# Reading an antibody interface with an Alistipes DUF6984 protein

The target is a DUF6984 domain-containing protein from Alistipes, and the sequence used here may be a single domain of it. The site spans a set of strands and nearby loops, where aromatic and aliphatic side chains lie among acidic ones.

Target sequence: MLDEYKKNIRKPNPEELRLIKFLVQKASLNMSEGWERSLTVSCLNDGGMGSMKLYMSLPPKEIISTIFVSECSFKDSDGIDVLASLYLDQDHEICEVDIWKADFSPLIRISSDISL

The binder is an antibody Fv of 239 residues, made of heavy and light variable domains.

Starting design: VH: EVQLVESGGGLVQPGGSLRLSCAASGFIFSRNFMNWVRQAPGKGLEWVGEITLELLSHTTHYAESVKGRFTISRDDSKNSLYLQMNSLKTEDTAVYYCARLRDLGYSDAYRGSYGNPWGQGTTVTVSS VL: DIVMTQTPLSLSVTPGQPASISCKSSQSLLNGSGFTELNWVLQKPGQSPQRLIYEVSNRDSGVPDRFSGSGSGTDFTLKISRVEAEDVGVYYCMQDTGNPTFGQGTKLEIK

Predicted structure:
Amino acid sequence: MLDEYKKNIRKPNPEELRLIKFLVQKASLNMSEGWERSLTVSCLNDGGMGSMKLYMSLPPKEIISTIFVSECSFKDSDGIDVLASLYLDQDHEICEVDIWKADFSPLIRISSDISL
Amino acid sequence: EVQLVESGGGLVQPGGSLRLSCAASGFIFSRNFMNWVRQAPGKGLEWVGEITLELLSHTTHYAESVKGRFTISRDDSKNSLYLQMNSLKTEDTAVYYCARLRDLGYSDAYRGSYGNPWGQGTTVTVSS
Amino acid sequence: DIVMTQTPLSLSVTPGQPASISCKSSQSLLNGSGFTELNWVLQKPGQSPQRLIYEVSNRDSGVPDRFSGSGSGTDFTLKISRVEAEDVGVYYCMQDTGNPTFGQGTKLEIK
């Protein structure tokens, strides 16, 4: 099998985890206790804005459909607005965070000052 | 399922004013930049203006041909987009469309959540 | 504002034959994230416009694979490999790198 899957699947870094937890809490999702220990991520090719796939179990399952459940905003270190959005898959598991920066430049950092 | 429905078009004299409305349904209106595009009789499409999100302070941008005369606003609680047209000129005669043109993300989940809808248009005639 | 120039402005095609529409922008459509924001929009007779192609070459859902987009920088092309009667209408290129702007339109007719 030619496996195009060479994703850099890894644990989220502290800033990424903080953002994901914020979005999960804002969406009022029912997560199992300690769910963070099972979470891994991979970066999407979005020009460095920081969008990522989320995996609650491995190997990754096929995603058939998604639904938006929460969003937030923050300012990057260069003062540019950033919007982050959380999606669930067909099984109601978290599957993606989409990050958009208003000038399309690469994300410098995920701010600790997140707006609702 | 996704719909944009314009209203408020009509006949108006040069120098007059008119307000257009656009009712949105079937998608999360508040997460999307919204646009007005017009088409003069027998002519091509001309972008009129764009309004951003509440999270971005509802910043607006306009084509030079309408700047200072037209104002775009939105009411996210009513899923509604508005175009206030003042100091109307005969060259403003057109069918006016509301549309979602700009994507705010490149991920598959984002793009799978939104279409690129246009309304059916409402006709504005500026004539003496 | 970015000026979009289409050629030809009118095109008459025998059914089953290919068609090609050129679009040139007054400046590069590459944004800060490395994506090129060039779209193709079709307005069929009596209908509202609808997007066919986004980001140069990606077909929207339901668009037949006989439509293909290509190009980079400032030069772009929409091709229809085999024109069908349902393809009649006016084709616009549109960019949204900055304030959105449209080409003049290309009217496609069947002869």

Numbering runs sequentially along each chain and follows no antibody scheme. Each step makes one or more mutations in the parent, meaning the best design so far, and is compared with it. Every structure, and every gain or loss described, is a computational estimate rather than a measurement.

## 1. What does heavy p.Ser113Arg do in CDR-H3?

The mutation is predicted to impair binding. Heavy Ser113 has no consistent contact with the target, and the arginine variant cannot be placed reliably, so contacts do not explain the result. Serine stays.

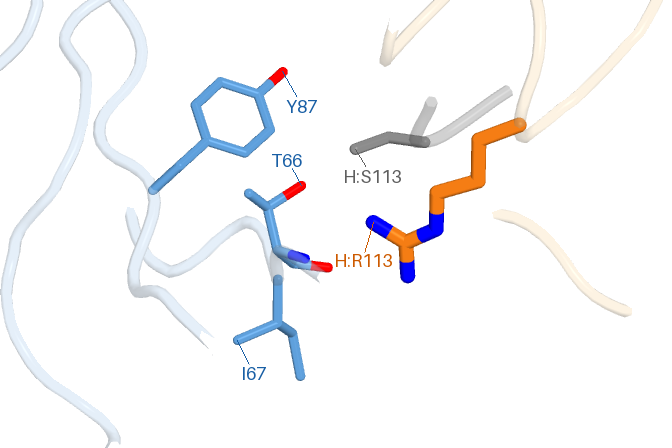
Heavy p.Ser113Arg is laid onto the parent's pose, with the old side chain gray, the new one orange, and target Thr66, Ile67 and Tyr87 blue. Dashes in these pictures mark polar contacts in a single prediction; a bond that most other predictions lack is treated as absent in the text.

## 2. How does heavy p.Leu104Pro fare in CDR-H3?

It ranks worse than the parent. Heavy Leu104 rests against target Trp100, whereas the proline variant has no dependable pose. Proline reaches less far and restricts the backbone, so it may sacrifice that hydrophobic contact or distort the loop. Leucine is retained.

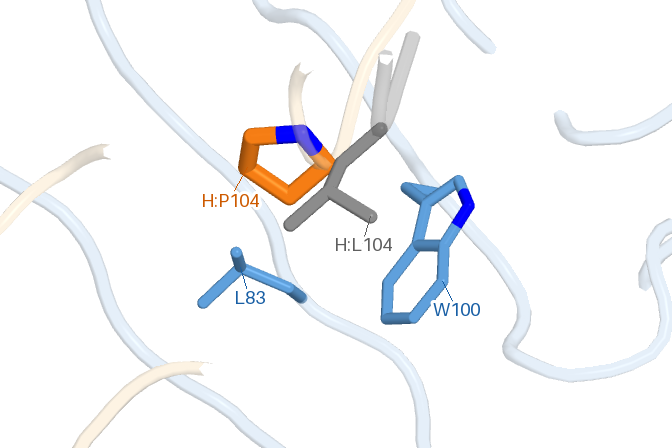
Heavy p.Leu104Pro is shown with target Leu83 and Trp100.

## 3. What follows from heavy p.Tyr106Trp in CDR-H3?

The predicted effect is negative. Heavy Tyr106 only grazes target Asp46 and Asp98, and with tryptophan the arrangement of the complex becomes uncertain. A larger ring without a hydroxyl may fit poorly among these acidic residues. The parent is unchanged.

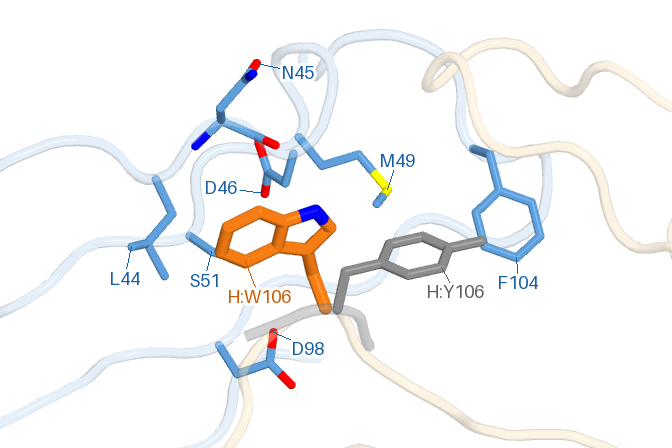
Heavy p.Tyr106Trp appears with target residues including Leu44, Asn45, Asp46 and Asp98.

## 4. How does light p.Ser33Arg in CDR-L1 affect the design?

The modelled interaction gets stronger. Light Ser33 only brushes target Asp46, Gly47, Met49 and Phe104. Arginine lies against target Asp46, Met49, Trp100 and Phe104, forms a salt bridge with Asp98 and hydrogen-bonds to the backbone of Ile99.

Its long stem and positive tip seem suited to this hydrophobic and acidic patch. Although heavy Arg31 loses its salt bridge to target Glu71, the variant becomes the parent.

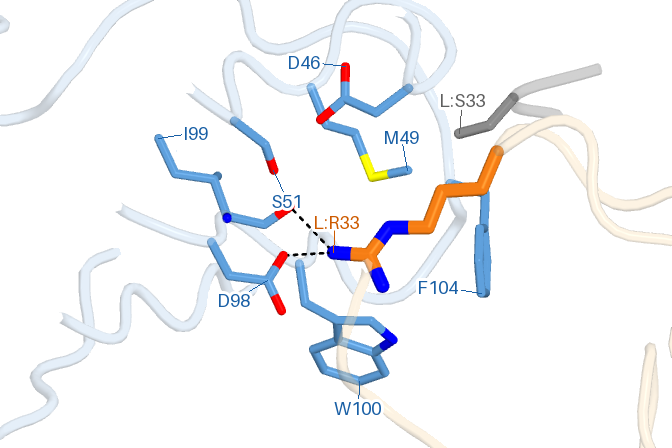
Light p.Ser33Arg is shown with target Asp46, Met49, Asp98, Ile99, Trp100 and Phe104.

## 5. What happens with heavy p.Arg31Tyr in CDR-H1?

By the model, this variant is far less likely to bind. Heavy Arg31 leans on target Phe68 and hydrogen-bonds to Tyr87, while the tyrosine variant yields no trustworthy pose. A rigid ring probably cannot reproduce arginine's flexible reach and bonding geometry. Arginine stays.

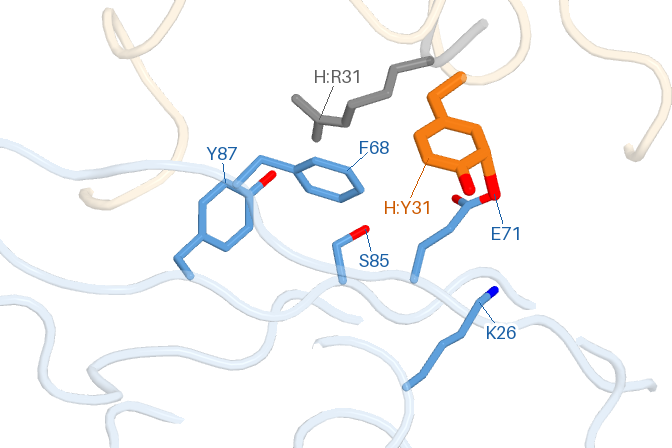
Heavy p.Arg31Tyr is drawn with target Lys26, Phe68, Glu71, Ser85 and Tyr87.

## 6. Where does light p.Gly32Pro in CDR-L1 rank?

It ranks worse and is set aside. Light Gly32 has only glancing contact with target Asp46, Gly47 and Phe104, while proline settles against Phe104.

The pose also shifts. Heavy Leu55 gains target Asp81 but loses Glu71 and Cys72, and heavy Leu53 loses target Leu83. These distant losses may outweigh the local gain.

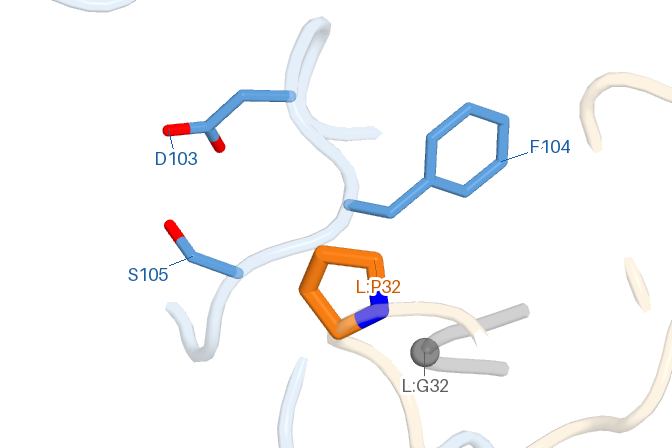
Light p.Gly32Pro appears beside target Asp103, Phe104 and Ser105.

## 7. What is the effect of light p.Arg33Gln in CDR-L1?

The modelled interaction gets weaker. Glutamine keeps arginine's contacts with target Met49 and Phe104, but loses those with Asp46 and Trp100, the Asp98 salt bridge and the bond to the Ile99 backbone. Elsewhere, heavy Arg31 regains its salt bridge to target Glu71, and heavy Ala109 leaves target Thr66.

Both serine and glutamine trail arginine, suggesting that length and charge matter in this pose. Light Arg33 is kept.

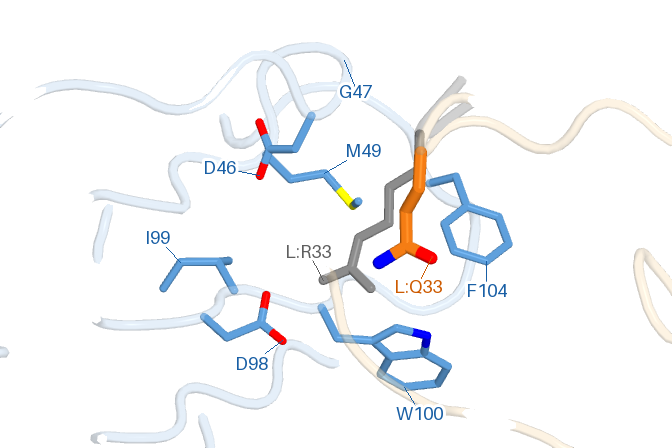
Light p.Arg33Gln is shown with target Asp46, Met49, Asp98, Ile99, Trp100 and Phe104.

## 8. How does heavy p.Tyr106Ile in CDR-H3 compare with the parent?

It is predicted to impair binding. In this parent, heavy Tyr106 lies along target Leu44, Asn45 and Asp46 and hydrogen-bonds to the Asn45 backbone. Isoleucine touches target Leu44, Ser51 and Asp98 and preserves the bond from its own backbone to Asp98, but the Asn45 bond disappears. Light Arg33 also loses contact with target Asp46.

Neither isoleucine nor tryptophan offers tyrosine's shape and hydroxyl, which may be why both fall behind. Tyrosine remains.

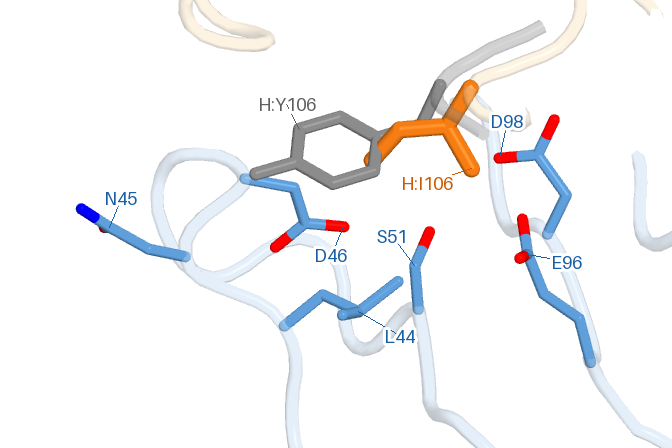
Heavy p.Tyr106Ile is drawn with target Leu44, Asn45, Asp46, Ser51, Glu96 and Asp98.

## 9. What does light p.Asn31Val do in CDR-L1?

The predicted effect is large and positive, and the variant becomes the parent. Both asparagine and valine sit against target Phe104, but a nonpolar side chain is plausibly the better partner for that ring.

The pose shifts too, so the benefit may be spread across the interface. Heavy Arg31 gains a salt bridge to target Glu71 and a hydrogen bond to Ser85, and heavy Ser107 gains a hydrogen bond to target Asp98. Heavy Leu55, Leu56 and Tyr106 give up contacts with target Ser73, Trp100 and Leu44, respectively.

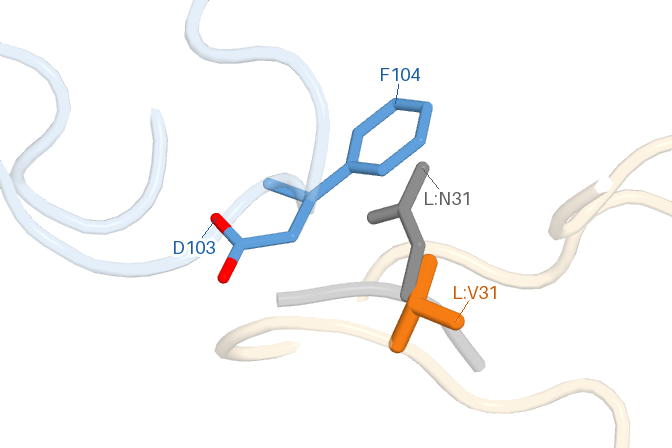
Light p.Asn31Val is shown near target Asp103 and Phe104, with the old binder laid onto the new pose.

## 10. How does light p.Val31Ile fare in CDR-L1?

It ranks far worse. Isoleucine meets target Phe104 as valine does, but heavy Arg31 loses its hydrogen bond to target Ser85. That alone hardly explains so large a drop. The results for asparagine and isoleucine suggest a position that needs a side chain both nonpolar and compact. Valine stays.

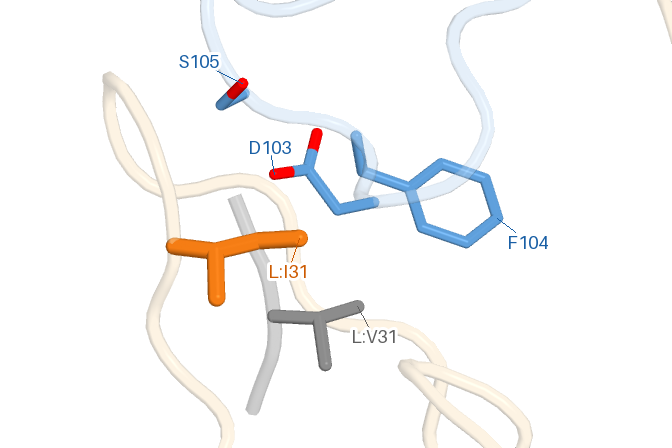
Light p.Val31Ile appears with target Asp103, Phe104 and Ser105.

## 11. What comes of combining heavy p.Ile28Phe / heavy p.Tyr106Thr / light p.Arg33Ser?

The modelled interaction gets much weaker, and none of the mutations is kept. In CDR-H1, heavy Phe28 rests on target Phe68, which isoleucine only skims. In CDR-H3, heavy Thr106 trades tyrosine's current contact with target Phe104 for a bond from its backbone to Asp98.

In CDR-L1, the parent's light Arg33 now contacts target Gly47 and Pro106. Serine keeps Gly47, loses Pro106 and hydrogen-bonds to the Phe104 backbone. Target Leu83 also exchanges heavy Leu55 for heavy Leu104. New contacts evidently do not ensure a better rank, and the loss cannot be assigned to any one mutation.

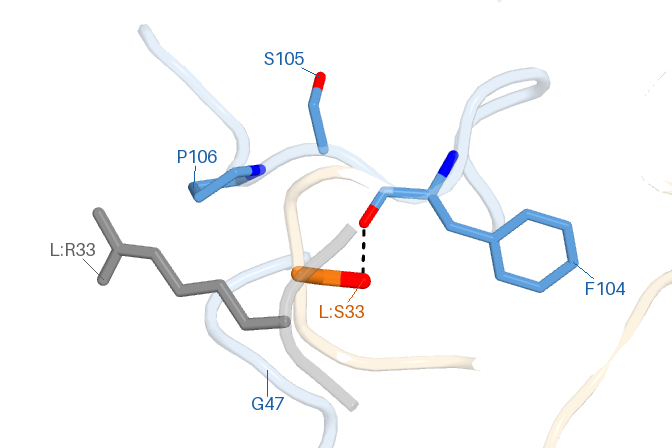
Light p.Arg33Ser is drawn with target Gly47, Phe104, Ser105 and Pro106.

## 12. What is the joint effect of heavy p.Arg31Trp / p.Leu56Gly / p.Asp103Asn?

Together they are predicted to impair binding severely. In the parent, heavy Arg31 in CDR-H1 touches target Phe68, pairs with Glu71 and hydrogen-bonds to Ser85 and Tyr87. Heavy Leu56 in CDR-H2 meets target Asp81 and Leu83, and heavy Asp103 in CDR-H3 grazes target Trp100.

The variant cannot be positioned with confidence. Losing the arginine network is a plausible cause, but this step does not separate the mutations. The parent stands.

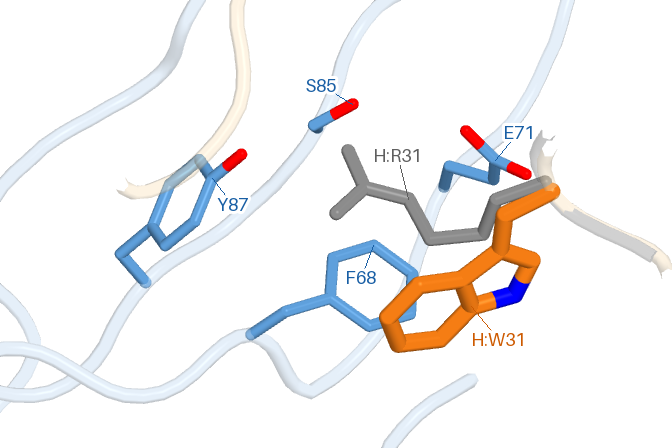
Heavy p.Arg31Trp is laid onto the parent's pose beside target Phe68, Glu71, Ser85 and Tyr87.

## 13. What does heavy p.Arg31Tyr do in the current parent?

It ranks far worse, as in step 5, and is dropped. This CDR-H1 arginine now engages target Glu71 and Ser85 as well as Phe68 and Tyr87, while tyrosine again leaves the pose unresolved. Since the penalty appears in parents with and without the Glu71 salt bridge, that bridge is probably only part of arginine's contribution.

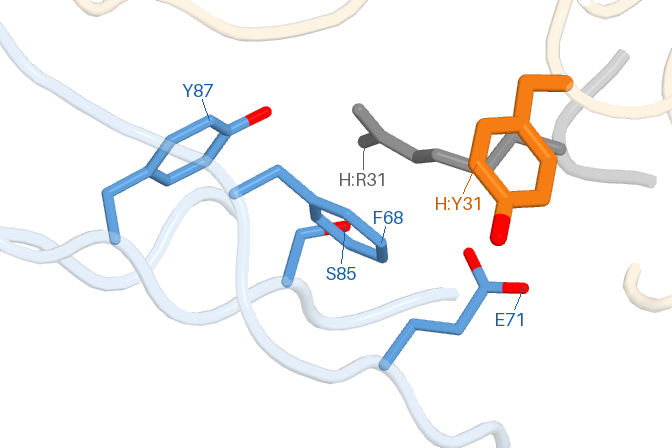
Heavy p.Arg31Tyr is shown with target Phe68, Glu71, Ser85 and Tyr87.

## 14. How does heavy p.Arg31Phe in CDR-H1 turn out?

The model rates it much less likely to bind, so arginine is retained. No reliable pose emerges. Phenylalanine could in principle lie against target Phe68, but it has neither a charge for Glu71 nor hydrogen-bond donors for Ser85 and Tyr87. Aromatic bulk appears to be a poor substitute here.

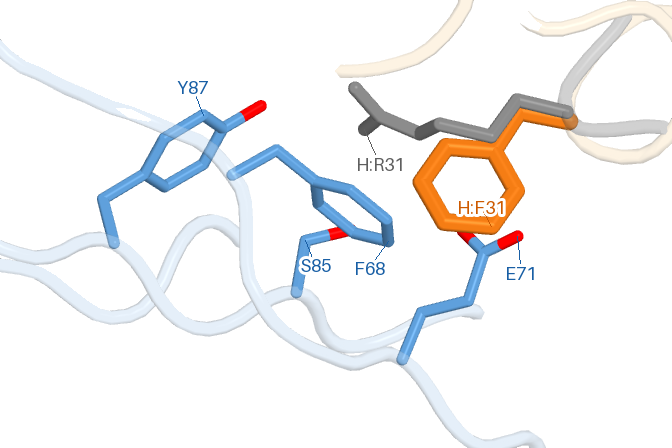
Heavy p.Arg31Phe is overlaid on the parent's pose with target Phe68, Glu71, Ser85 and Tyr87.

## 15. What follows from light p.Gly32Trp in CDR-L1?

The predicted effect is negative. Light Gly32 sits at the edge of target Asp103, Phe104 and Ser105. Tryptophan reaches target Pro106, but light Arg33 loses its own contact there, and heavy Arg31 loses its bond to target Ser85. As with proline, the loop may be missing glycine's small size or flexibility. Glycine stays.

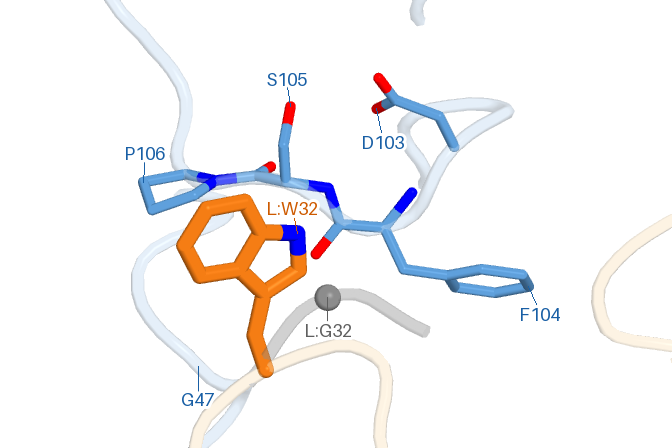
Light p.Gly32Trp appears with target Gly47, Asp103, Phe104, Ser105 and Pro106.

## 16. How does heavy p.Leu53Ile / heavy p.Arg111His / light p.Glu37Arg fare?

The combination is predicted to improve binding and is carried forward. Before and after, heavy position 53 in CDR-H2 touches target Leu83, light position 37 in CDR-L1 touches target Phe104, and heavy position 111 in CDR-H3 has no lasting target contact.

These unchanged partners do not explain the gain. A subtly better fit or the charge reversal on light position 37 near an acidic surface might help, but no mutation can be credited alone.

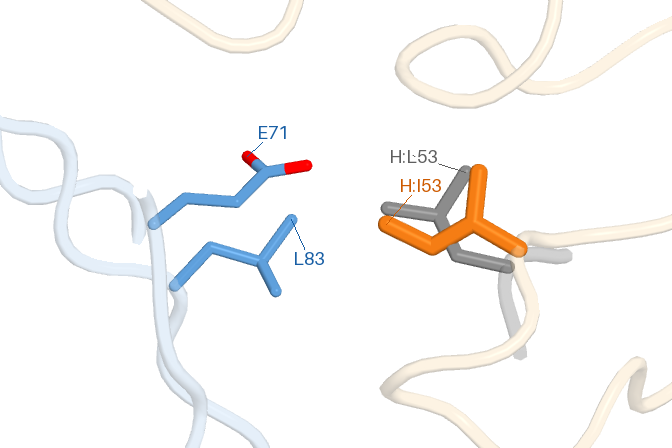
Heavy p.Leu53Ile is drawn with target Glu71 and Leu83.

## The overall best design

The variant from step 16 is the best of the series and ranks far better than the start. It carries heavy p.Leu53Ile / p.Arg111His and light p.Asn31Val / p.Ser33Arg / p.Glu37Arg.

Final design: VH: EVQLVESGGGLVQPGGSLRLSCAASGFIFSRNFMNWVRQAPGKGLEWVGEITIELLSHTTHYAESVKGRFTISRDDSKNSLYLQMNSLKTEDTAVYYCARLRDLGYSDAYHGSYGNPWGQGTTVTVSS VL: DIVMTQTPLSLSVTPGQPASISCKSSQSLLVGRGFTRLNWVLQKPGQSPQRLIYEVSNRDSGVPDRFSGSGSGTDFTLKISRVEAEDVGVYYCMQDTGNPTFGQGTKLEIK

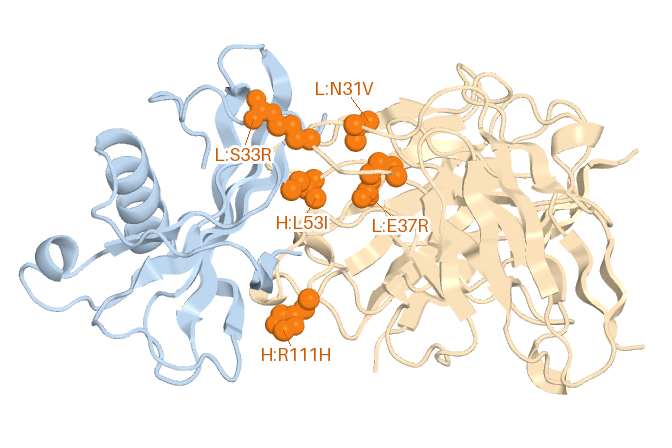
The whole final complex shows the target in pale blue and the binder in pale orange, with side chains that differ from the start as orange spheres.

## What this target wants from a binder

On the strands, the predictions favor a long, positive hydrogen-bond donor at heavy position 31, where arginine engages target Phe68, Glu71, Ser85 and Tyr87. Hydrophobic side chains cover the neighboring surface: heavy Ile53, Leu55 and Leu56 gather around target Leu83, while heavy Phe33 and Leu104 meet target Trp100. Small heavy Ser107 and Ala109 lie against target Glu96, the serine through a hydrogen bond as well, though neither is varied here.

On the loops, the predictions favor surrounding target Phe104 with heavy Tyr106 and light Val31, Phe35 and Arg37. CDR-L1 does best with compact, nonpolar valine at light position 31, glycine at 32 and arginine at 33, although that arginine's partners depend on the pose.

The predictions argue against aromatic rings at heavy 31, proline at heavy 104, tryptophan or isoleucine at heavy 106, and arginine at heavy 113. On the light chain, they disfavor isoleucine at 31, proline or tryptophan at 32, and shorter neutral side chains at 33. Mutations in CDR-L1 repeatedly alter heavy-chain contacts, so the favored side chains are those that suit both their own patch and the pose of the whole Fv.